# Designing a minibinder for a Marivivens MarR regulator

The target is a MarR family winged helix-turn-helix transcriptional regulator from Marivivens.

Target sequence: MASPSVGELMTRFGMAAQLFQTRLEAGLAPYGLTIPQMSVLSHLVALAKPLRVTEIARAVEVGQPAVTKMLTKFENAGWVGFITSAEDRRSKAVVATDNGRKLLAEVQQSIFPTLGGFFSEWKSEDLANFSEYLKKVIQLMDDRPQTNI

Starting binder: SSEEEALLELIEEAAKEYKKKYGLSDEEYENLKSKYESKGKKYFENGGKDDDDFPTELFILFFAAYFR

This is the structural model for those sequences.
């Protein structure tokens, strides 16, 4: 079999990335979540400290009205709560609730088997090689400082 | 094991991305990294059995770090 051209490789990589994102979006849809919403909720749970709305908006580079709408949705669903900042009573801070953490567990358990299933017939060696090649592609495309590995 | 080493490397890569994305201090970064590395080591020490918390926590870290 002839080796693929770089152009063919780039086309296949782009299509695979787009299809992966489409599948992820479809997996989140039953929960009423978009990828940005899932990212914000995951951030609140991972950092595990109260964050102001302005801090969230800055971190995800989305306008504050859009973040406020997103957080109101989360509060109505019981996934986050607002608390008054001890440092500035005009400012509210946002925390993830136990129900928000449980939602993320449900999403993971729903999505992981579905996406992982596409690789179920792959040999472990092929998975390891693919992972290593993806790591190299990430390193080549990422010009941010990185000193380990 | 080689699987554990690969996982710890992925955790460090994700923690570095998270630090850059959210502007963590060095102390916050080290605390986050150490937290997930400790959980990963415990998961492999237990043979990866029926501790559902770690796969979810890893998913949360990766999603927070890599998706907007």
């Amino acid at each position: 079999m002839a080796s693929p051209s770089v152009g063919e490789l780039m086309t296949r990589f782009g299509m695979a990335a787009q299809l992966f994102q489409t599948r992820l979006e479809a997996g989140l849809a039953p929960y009423g979540l978009t990828i940005p919403q899932m990212s914000v909720l995951s951030h609140l749970v991972a950092l595990a400290k109260p964050l102001r709305v302005t801090e969230i908006a800055r971190a995800v580079e989305v306008g504050q009205p859009a973040v406020t709408k997103m957080l109101t949705k989360f509060e109505n669903a019981g996934w986050v709560g607002f608390i008054t900042s001890a440092e500035d009573r005009r400012s509210k801070a946002v925390v993830a609730t136990d129900n928000g953490r449980k939602l993320l567990a449900e999403v993971q358990q729903s999505i992981f088997p579905t996406l992982g299933g596409f690789f179920s017939e792959w040999k472990s060696e092929d998975l390891a090689n693919f992972s290593e090649y993806l790591k190299k592609v990430i390193q080549l495309m990422d010009d941010r400082p990185q000193t380990n590995i | 094991s080689s699987e554990e080493e690969a996982l710890l490397e992925l955790i460090e890569e994700a923690a570095k991305e998270y630090k850059k994305k959210y502007g963590l201090s060095d102390e916050e970064y080290e605390n986050l990294k150490s937290k997930y590395e400790s959980k990963g080591k415990k998961y492999f020490e237990n043979g990866g059995k029926d501790d559902d918390d770690f796969p979810t926590e890893l998913f949360i870290l990766f999603f927070a770090a890599y998706f907007r």

Nothing here is measured in the lab: both the structures and the effects of substitutions are computed predictions.

## Around the target's His43

Problem: What does Tyr18→Met do in the binder's first helix?

Solution: Predicted affinity rises sharply. Tyrosine hydrogen-bonds to target His43 and lies against Ala46; methionine gives up those interactions but still touches His43 and reaches Leu47. Binder Tyr22 now hydrogen-bonds to His43 and meets target Leu47 and Leu51, so the flexible methionine may let this ring settle. This variant becomes the reference, the design that each variant builds on until one surpasses it.

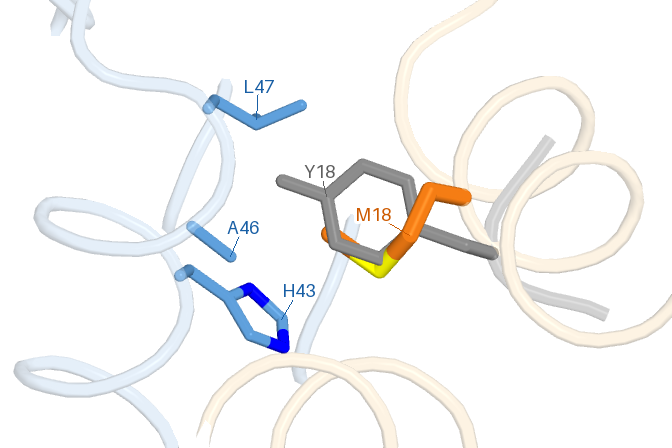
Tyr18→Met beside target His43, Ala46 and Leu47, with the old side chain gray, the new one orange and target residues blue. Only one of the repeated predictions is pictured each time, with dashes for its possible hydrogen bonds; a bond that most other predictions lack is treated as absent in the text.

Problem: How does the binder fare with Tyr22→Ile in helix 1 and Phe67→Ile and Arg68→Ala in its tail?

Solution: It is less likely to bind, by the model. Ile22 cannot hydrogen-bond to target His43 and misses Glu55. Ile67 loses target Ile35, while Ala68 gives up a salt bridge to Glu61. Any of these could contribute.

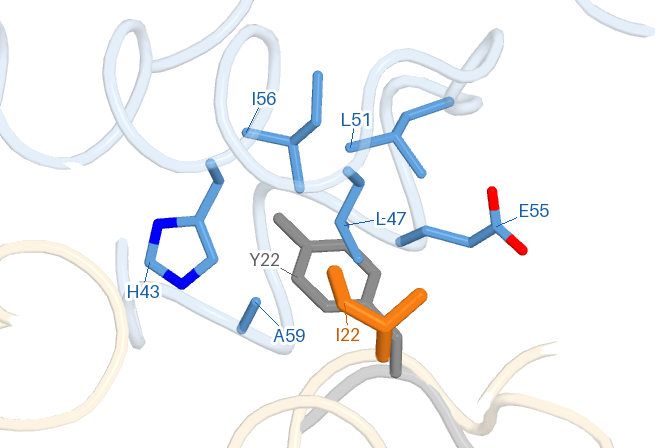
Tyr22→Ile with target His43, Leu47, Leu51, Glu55 and Ala59.

Problem: What follows from Ala64→Glu in helix 3?

Solution: The substitution is predicted to impair binding. Alanine nestles against target Ser42 and His43, its backbone hydrogen-bonded to the histidine. Glutamate touches Ala46 instead, and binder Phe67 loses its backbone bond to target Ser39. A long, charged side chain probably fits poorly here.

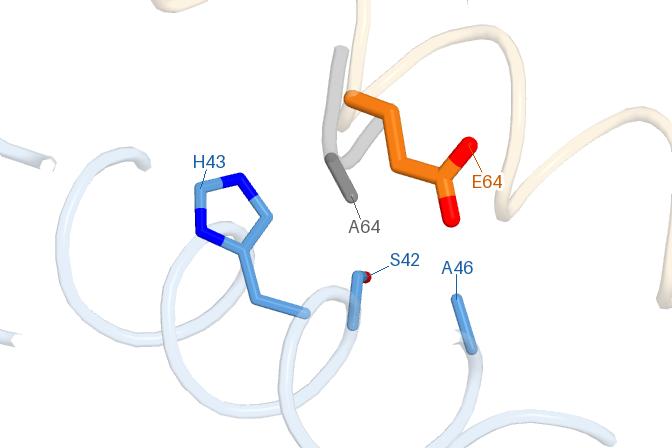
Ala64→Glu near target Ser42, His43 and Ala46.

## Helix 3 and its neighbors

Problem: What happens with Glu17→Asp and Lys20→Arg in helix 1 and Ile60→Ala in helix 3?

Solution: Predicted affinity increases, and all three enter the reference. Position 17 trades likely repulsion from target Asp142 for a salt bridge to Arg144. Position 20 loses its Asp142 salt bridge and rests on Pro145, near the like-charged Arg144. Ala60 keeps target Ser42 and Val45 but releases Ala46 and Leu104, which binder Leu61 and Thr56 respectively pick up. The smaller residue may let helix 3 sit closer, though no substitution can be credited alone.

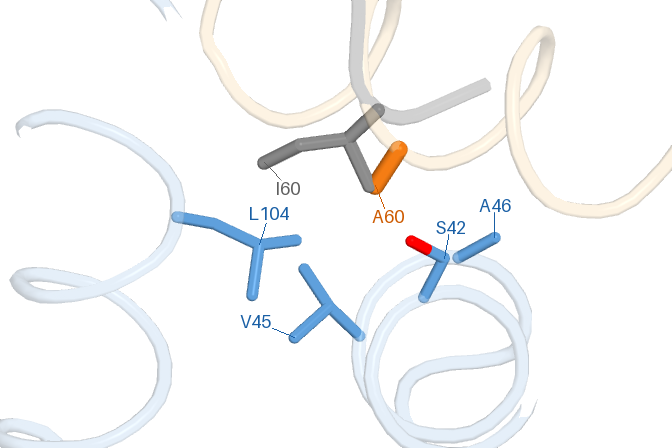
Ile60→Ala with target Ser42, Val45, Ala46 and Leu104.

Problem: What about Leu61→Trp in helix 3, with Leu24→Met and Arg68→Asp in the binder's loops?

Solution: The trio is predicted to destabilize the complex. Binder position 24 remains peripheral, and Trp61 touches target Ala46 just as leucine does. Asp68 replaces arginine's glancing contacts with hydrogen bonds to target Ser39 and His43. These contacts do not explain the decline.

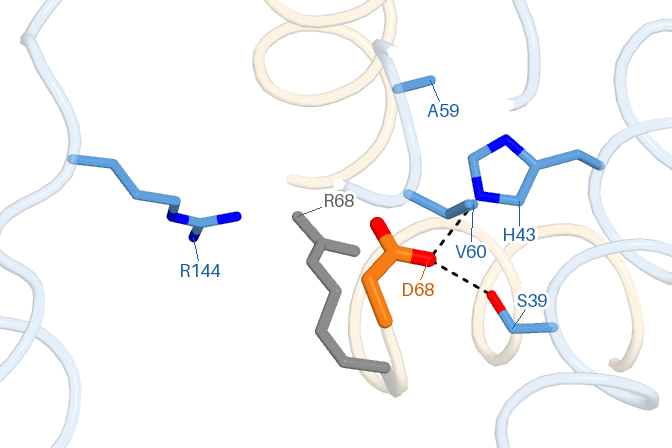
Arg68→Asp among target Ser39, His43 and Arg144.

Problem: How does Phe59→Leu affect helix 3?

Solution: Predicted affinity falls. Phenylalanine covers target Met38, Val107 and Gln108; leucine retains Gln108 and finds Phe112 but leaves the other two. Binder Phe63 also loses target Leu24. The larger ring seems to fill this mostly nonpolar patch better.

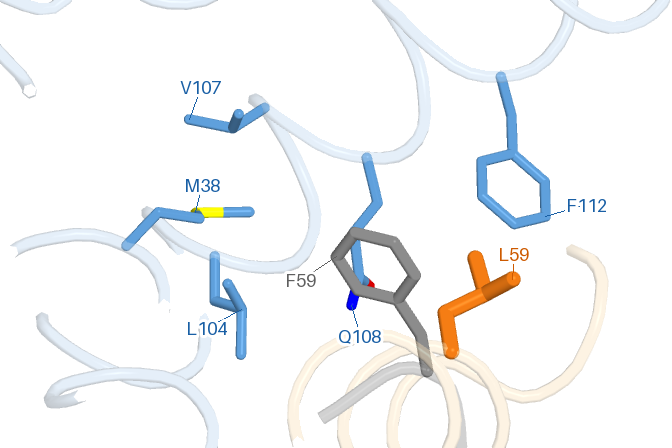
Phe59→Leu with target Met38, Val107, Gln108 and Phe112.

Problem: What comes of Lys19→Ala in helix 1, Leu61→Lys in helix 3 and Phe67→Leu in the tail?

Solution: The variant is far less likely to bind, by the model, which cannot place it reliably. In the reference, Lys19 only grazes the target, Leu61 contacts its Ala46, and Phe67 its Phe20 and Leu24. Adding charge at one nonpolar contact while shrinking another is a plausible cause.

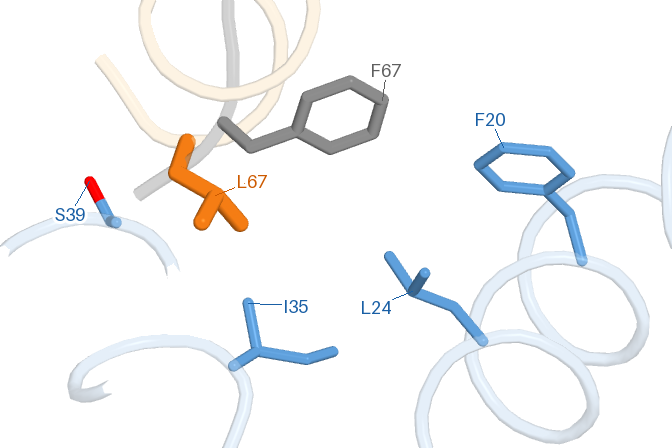
Phe67→Leu with target Phe20, Leu24, Ile35 and Ser39.

Problem: What if helix 3 carries Phe59→Tyr, Leu61→Ile and Ala64→Val?

Solution: Predicted affinity drops steeply. Tyr59 leaves target Met38 and Val107 for Ala105, Ile61 only brushes Ala46, and Val64 lacks the backbone bond to His43. The added hydroxyl and branched side chains may together unseat the helix.

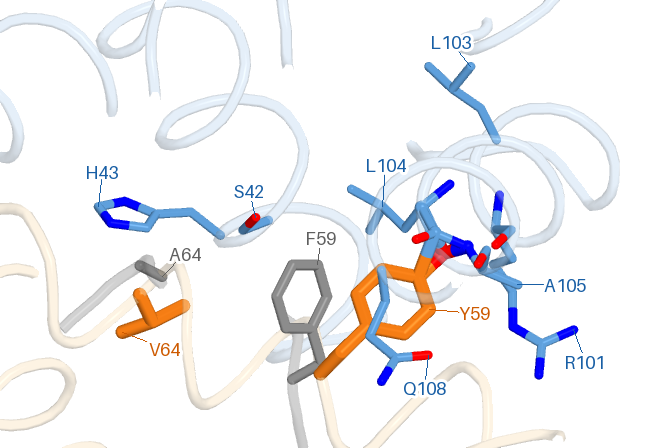
Phe59→Tyr and Ala64→Val near target Ser42, His43, Ala105 and Gln108.

Problem: What does Glu57→Asp do in the same helix?

Solution: It is predicted to stabilize the complex and joins the reference. Glutamate has no lasting target contact, and the shorter aspartate merely skims Val45 and Ala46. Such faint contacts leave the gain unexplained.

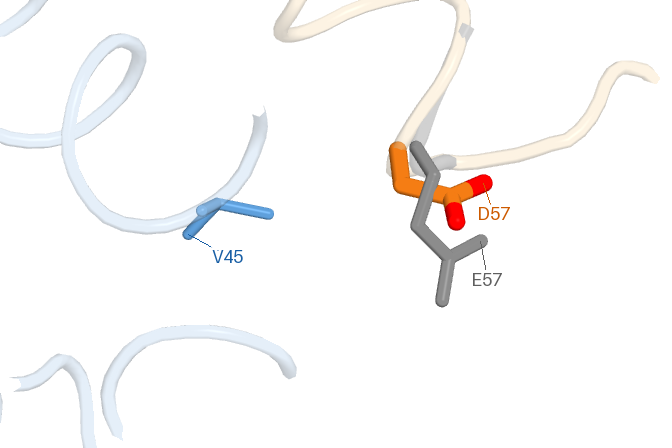
Glu57→Asp beside target Val45.

## The end of helix 1 and the loops

Problem: How does Tyr22→Gln fare at the end of helix 1?

Solution: Predicted affinity decreases. Glutamine preserves the hydrogen bond to target His43 and contacts with Leu47 and Ala59, but misses Leu51 and Glu55. The ring's breadth apparently matters beyond its hydrogen bond.

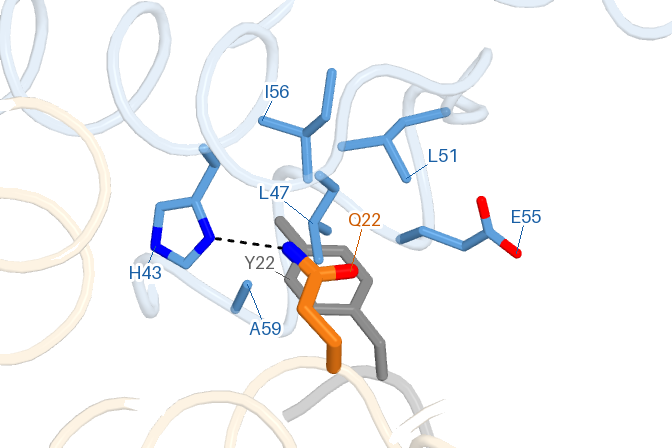
Tyr22→Gln with target His43, Leu47, Leu51, Glu55 and Ala59.

Problem: What is the effect of Pro55→Phe, just before helix 3?

Solution: It is predicted to impair binding. Either residue only grazes target Gln108, but binder Phe54 and Thr56 both lose their hydrogen bonds to that glutamine. Proline's rigidity probably holds these neighbors in position.

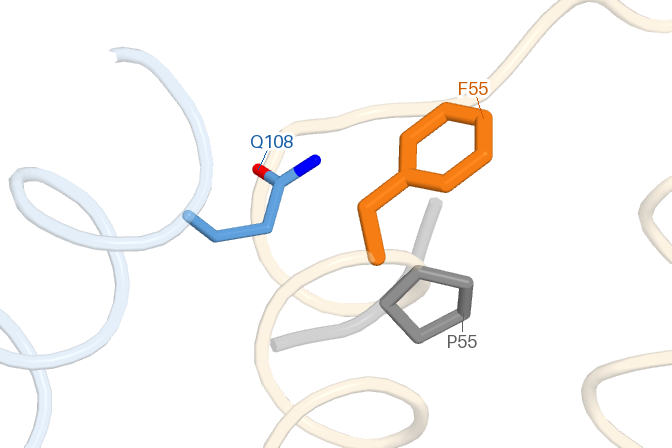
Pro55→Phe beside target Gln108.

Problem: What if Tyr22→Gln comes with Lys35→Ala in helix 2 and Asp52→Ile in the following loop?

Solution: The combination is predicted to destabilize the complex severely. Gln22 now lacks the bond to target His43, Ala35 loses lysine's light contacts, and Ile52 leaves Gln109. Binder Phe54 and Thr56 lose their Gln108 bonds too. Since the predicted loss exceeds that of Tyr22→Gln alone, one or both added substitutions seem to hurt.

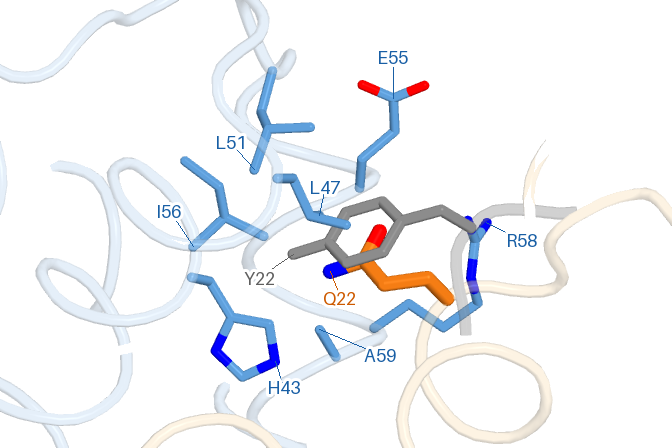
Tyr22→Gln near target His43, Leu47, Arg58 and Ala59.

Problem: How does the tail respond to Phe67→Tyr?

Solution: Predicted affinity is essentially unchanged, and the reference keeps phenylalanine. Tyrosine loses target Phe20 but retains Leu24, Ile35 and the backbone bond to Ser39. Either aromatic ring appears to serve.

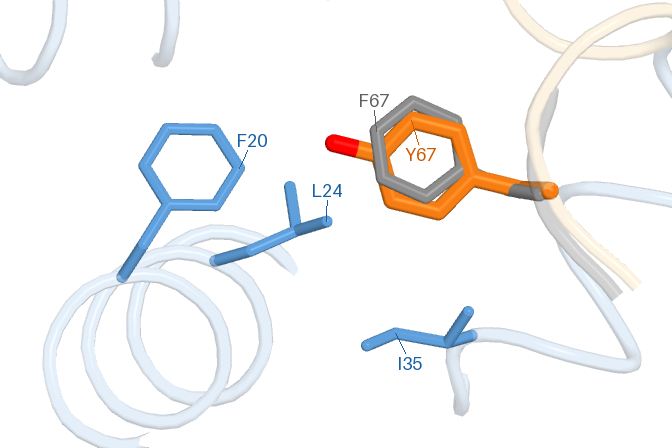
Phe67→Tyr with target Phe20, Leu24 and Ile35.

Problem: What happens when Tyr22→Arg accompanies Lys35→Ala and Asp52→Ile?

Solution: By the model, this variant is much less likely to bind. Arginine hydrogen-bonds to target His43 and the Ala59 backbone but abandons Leu47, Leu51 and Glu55. Ala35 has no stable contact, and Ile52 loses the backbone bond to target Gln109. Arginine's own share is uncertain, since the same pair also fares badly with glutamine.

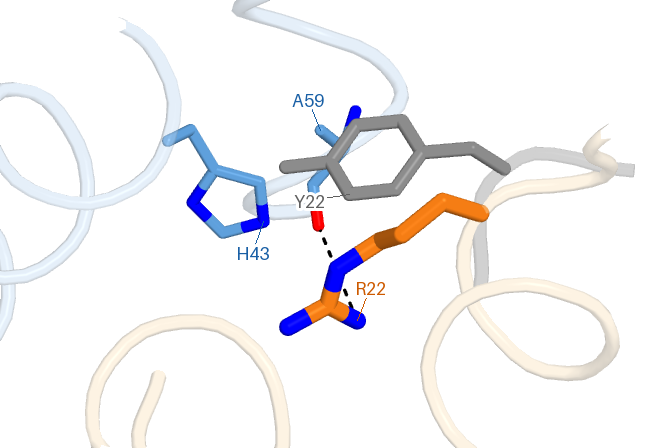
Tyr22→Arg near target His43 and Ala59, with the old binder overlaid on the new pose.

Problem: What results from Tyr22→His together with Ala60→Val and Phe63→Ile in helix 3?

Solution: Predicted affinity falls. His22 bonds to target His43 but misses Leu51 and Glu55. Val60 adds target Ala46 and Leu104, while Ile63 loses target Leu24, Ile35 and Ser39. Reduced coverage at positions 22 and 63 may be responsible.

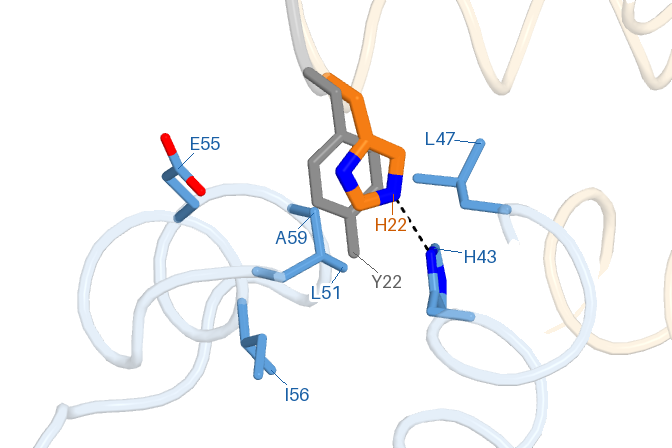
Tyr22→His with target His43, Leu47, Leu51, Glu55 and Ala59.

Problem: What does Asp52→Ser do in the loop before helix 3?

Solution: Predicted affinity holds about level, so aspartate stays. Serine no longer rests against target Gln109 but keeps the backbone hydrogen bond to it, suggesting that the charge is dispensable.

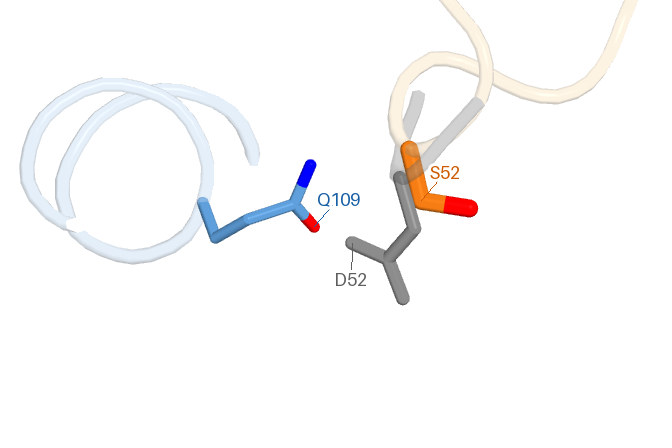
Asp52→Ser beside target Gln109.

Problem: How does Ala64→His fare in helix 3?

Solution: It is predicted to impair binding greatly. Histidine hydrogen-bonds to target His43 but loses Ser42 and alanine's backbone bond. Binder Phe63 loses target Ile35, and Phe67 loses target Phe20. As with glutamate, extra bulk probably pushes neighboring residues out of place.

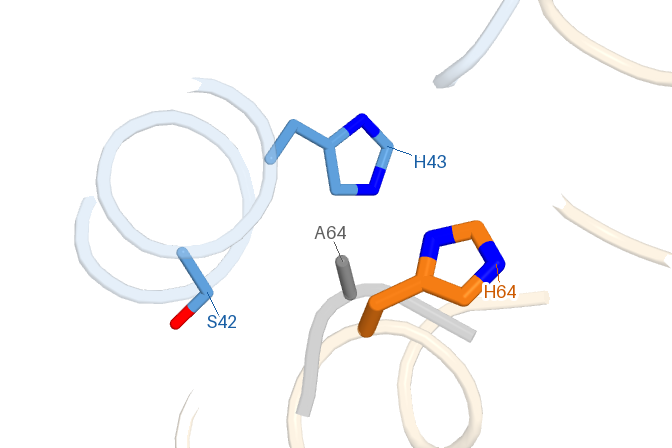
Ala64→His with target Ser42 and His43.

## What the target wants

The best design carries Glu17→Asp, Tyr18→Met, Lys20→Arg, Glu57→Asp and Ile60→Ala. Its interface is confidently modelled, and its predicted affinity far exceeds that of the start.

Final binder: SSEEEALLELIEEAAKDMKRKYGLSDEEYENLKSKYESKGKKYFENGGKDDDDFPTDLFALFFAAYFR

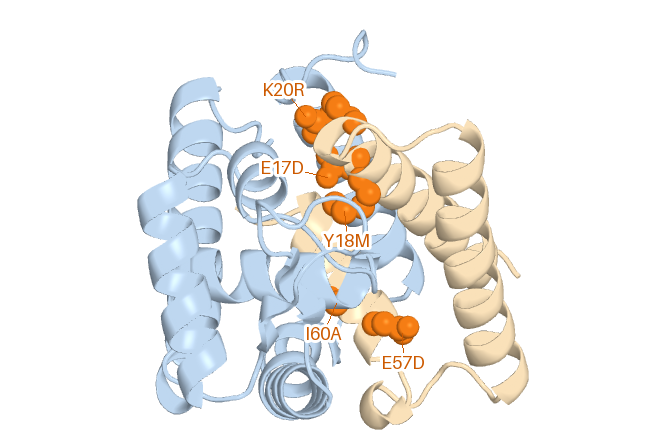
The final complex, with the target pale blue, the binder pale orange and side chains that differ from the start as orange spheres.

The predictions favor aromatic side chains along binder helix 3 and the tail: Phe59 against target Met38, Phe63 against target Leu24, Ile35 and Met38, and phenylalanine or tyrosine at 67. Between them, they favor a small Ala64 facing target Ser42 and His43. Ala60 and Leu61 also belong to the favored design, though neither is varied alone.

In helix 1, they favor a flexible, nonpolar Met18 near target Leu47, and Tyr22, which both hydrogen-bonds to His43 and covers Leu47 and Leu51. Asp17 pairs with target Arg144, but its benefit is seen only alongside Arg20 and Ala60. Around the start of helix 3, they favor Pro55, Asp57 and a small polar residue at 52, with hydrogen bonds to target Gln108 and Gln109 intact.

They argue against enlarging Ala64, replacing Tyr22, Phe59 or Pro55, and assuming that a new hydrogen bond makes up for lost packing.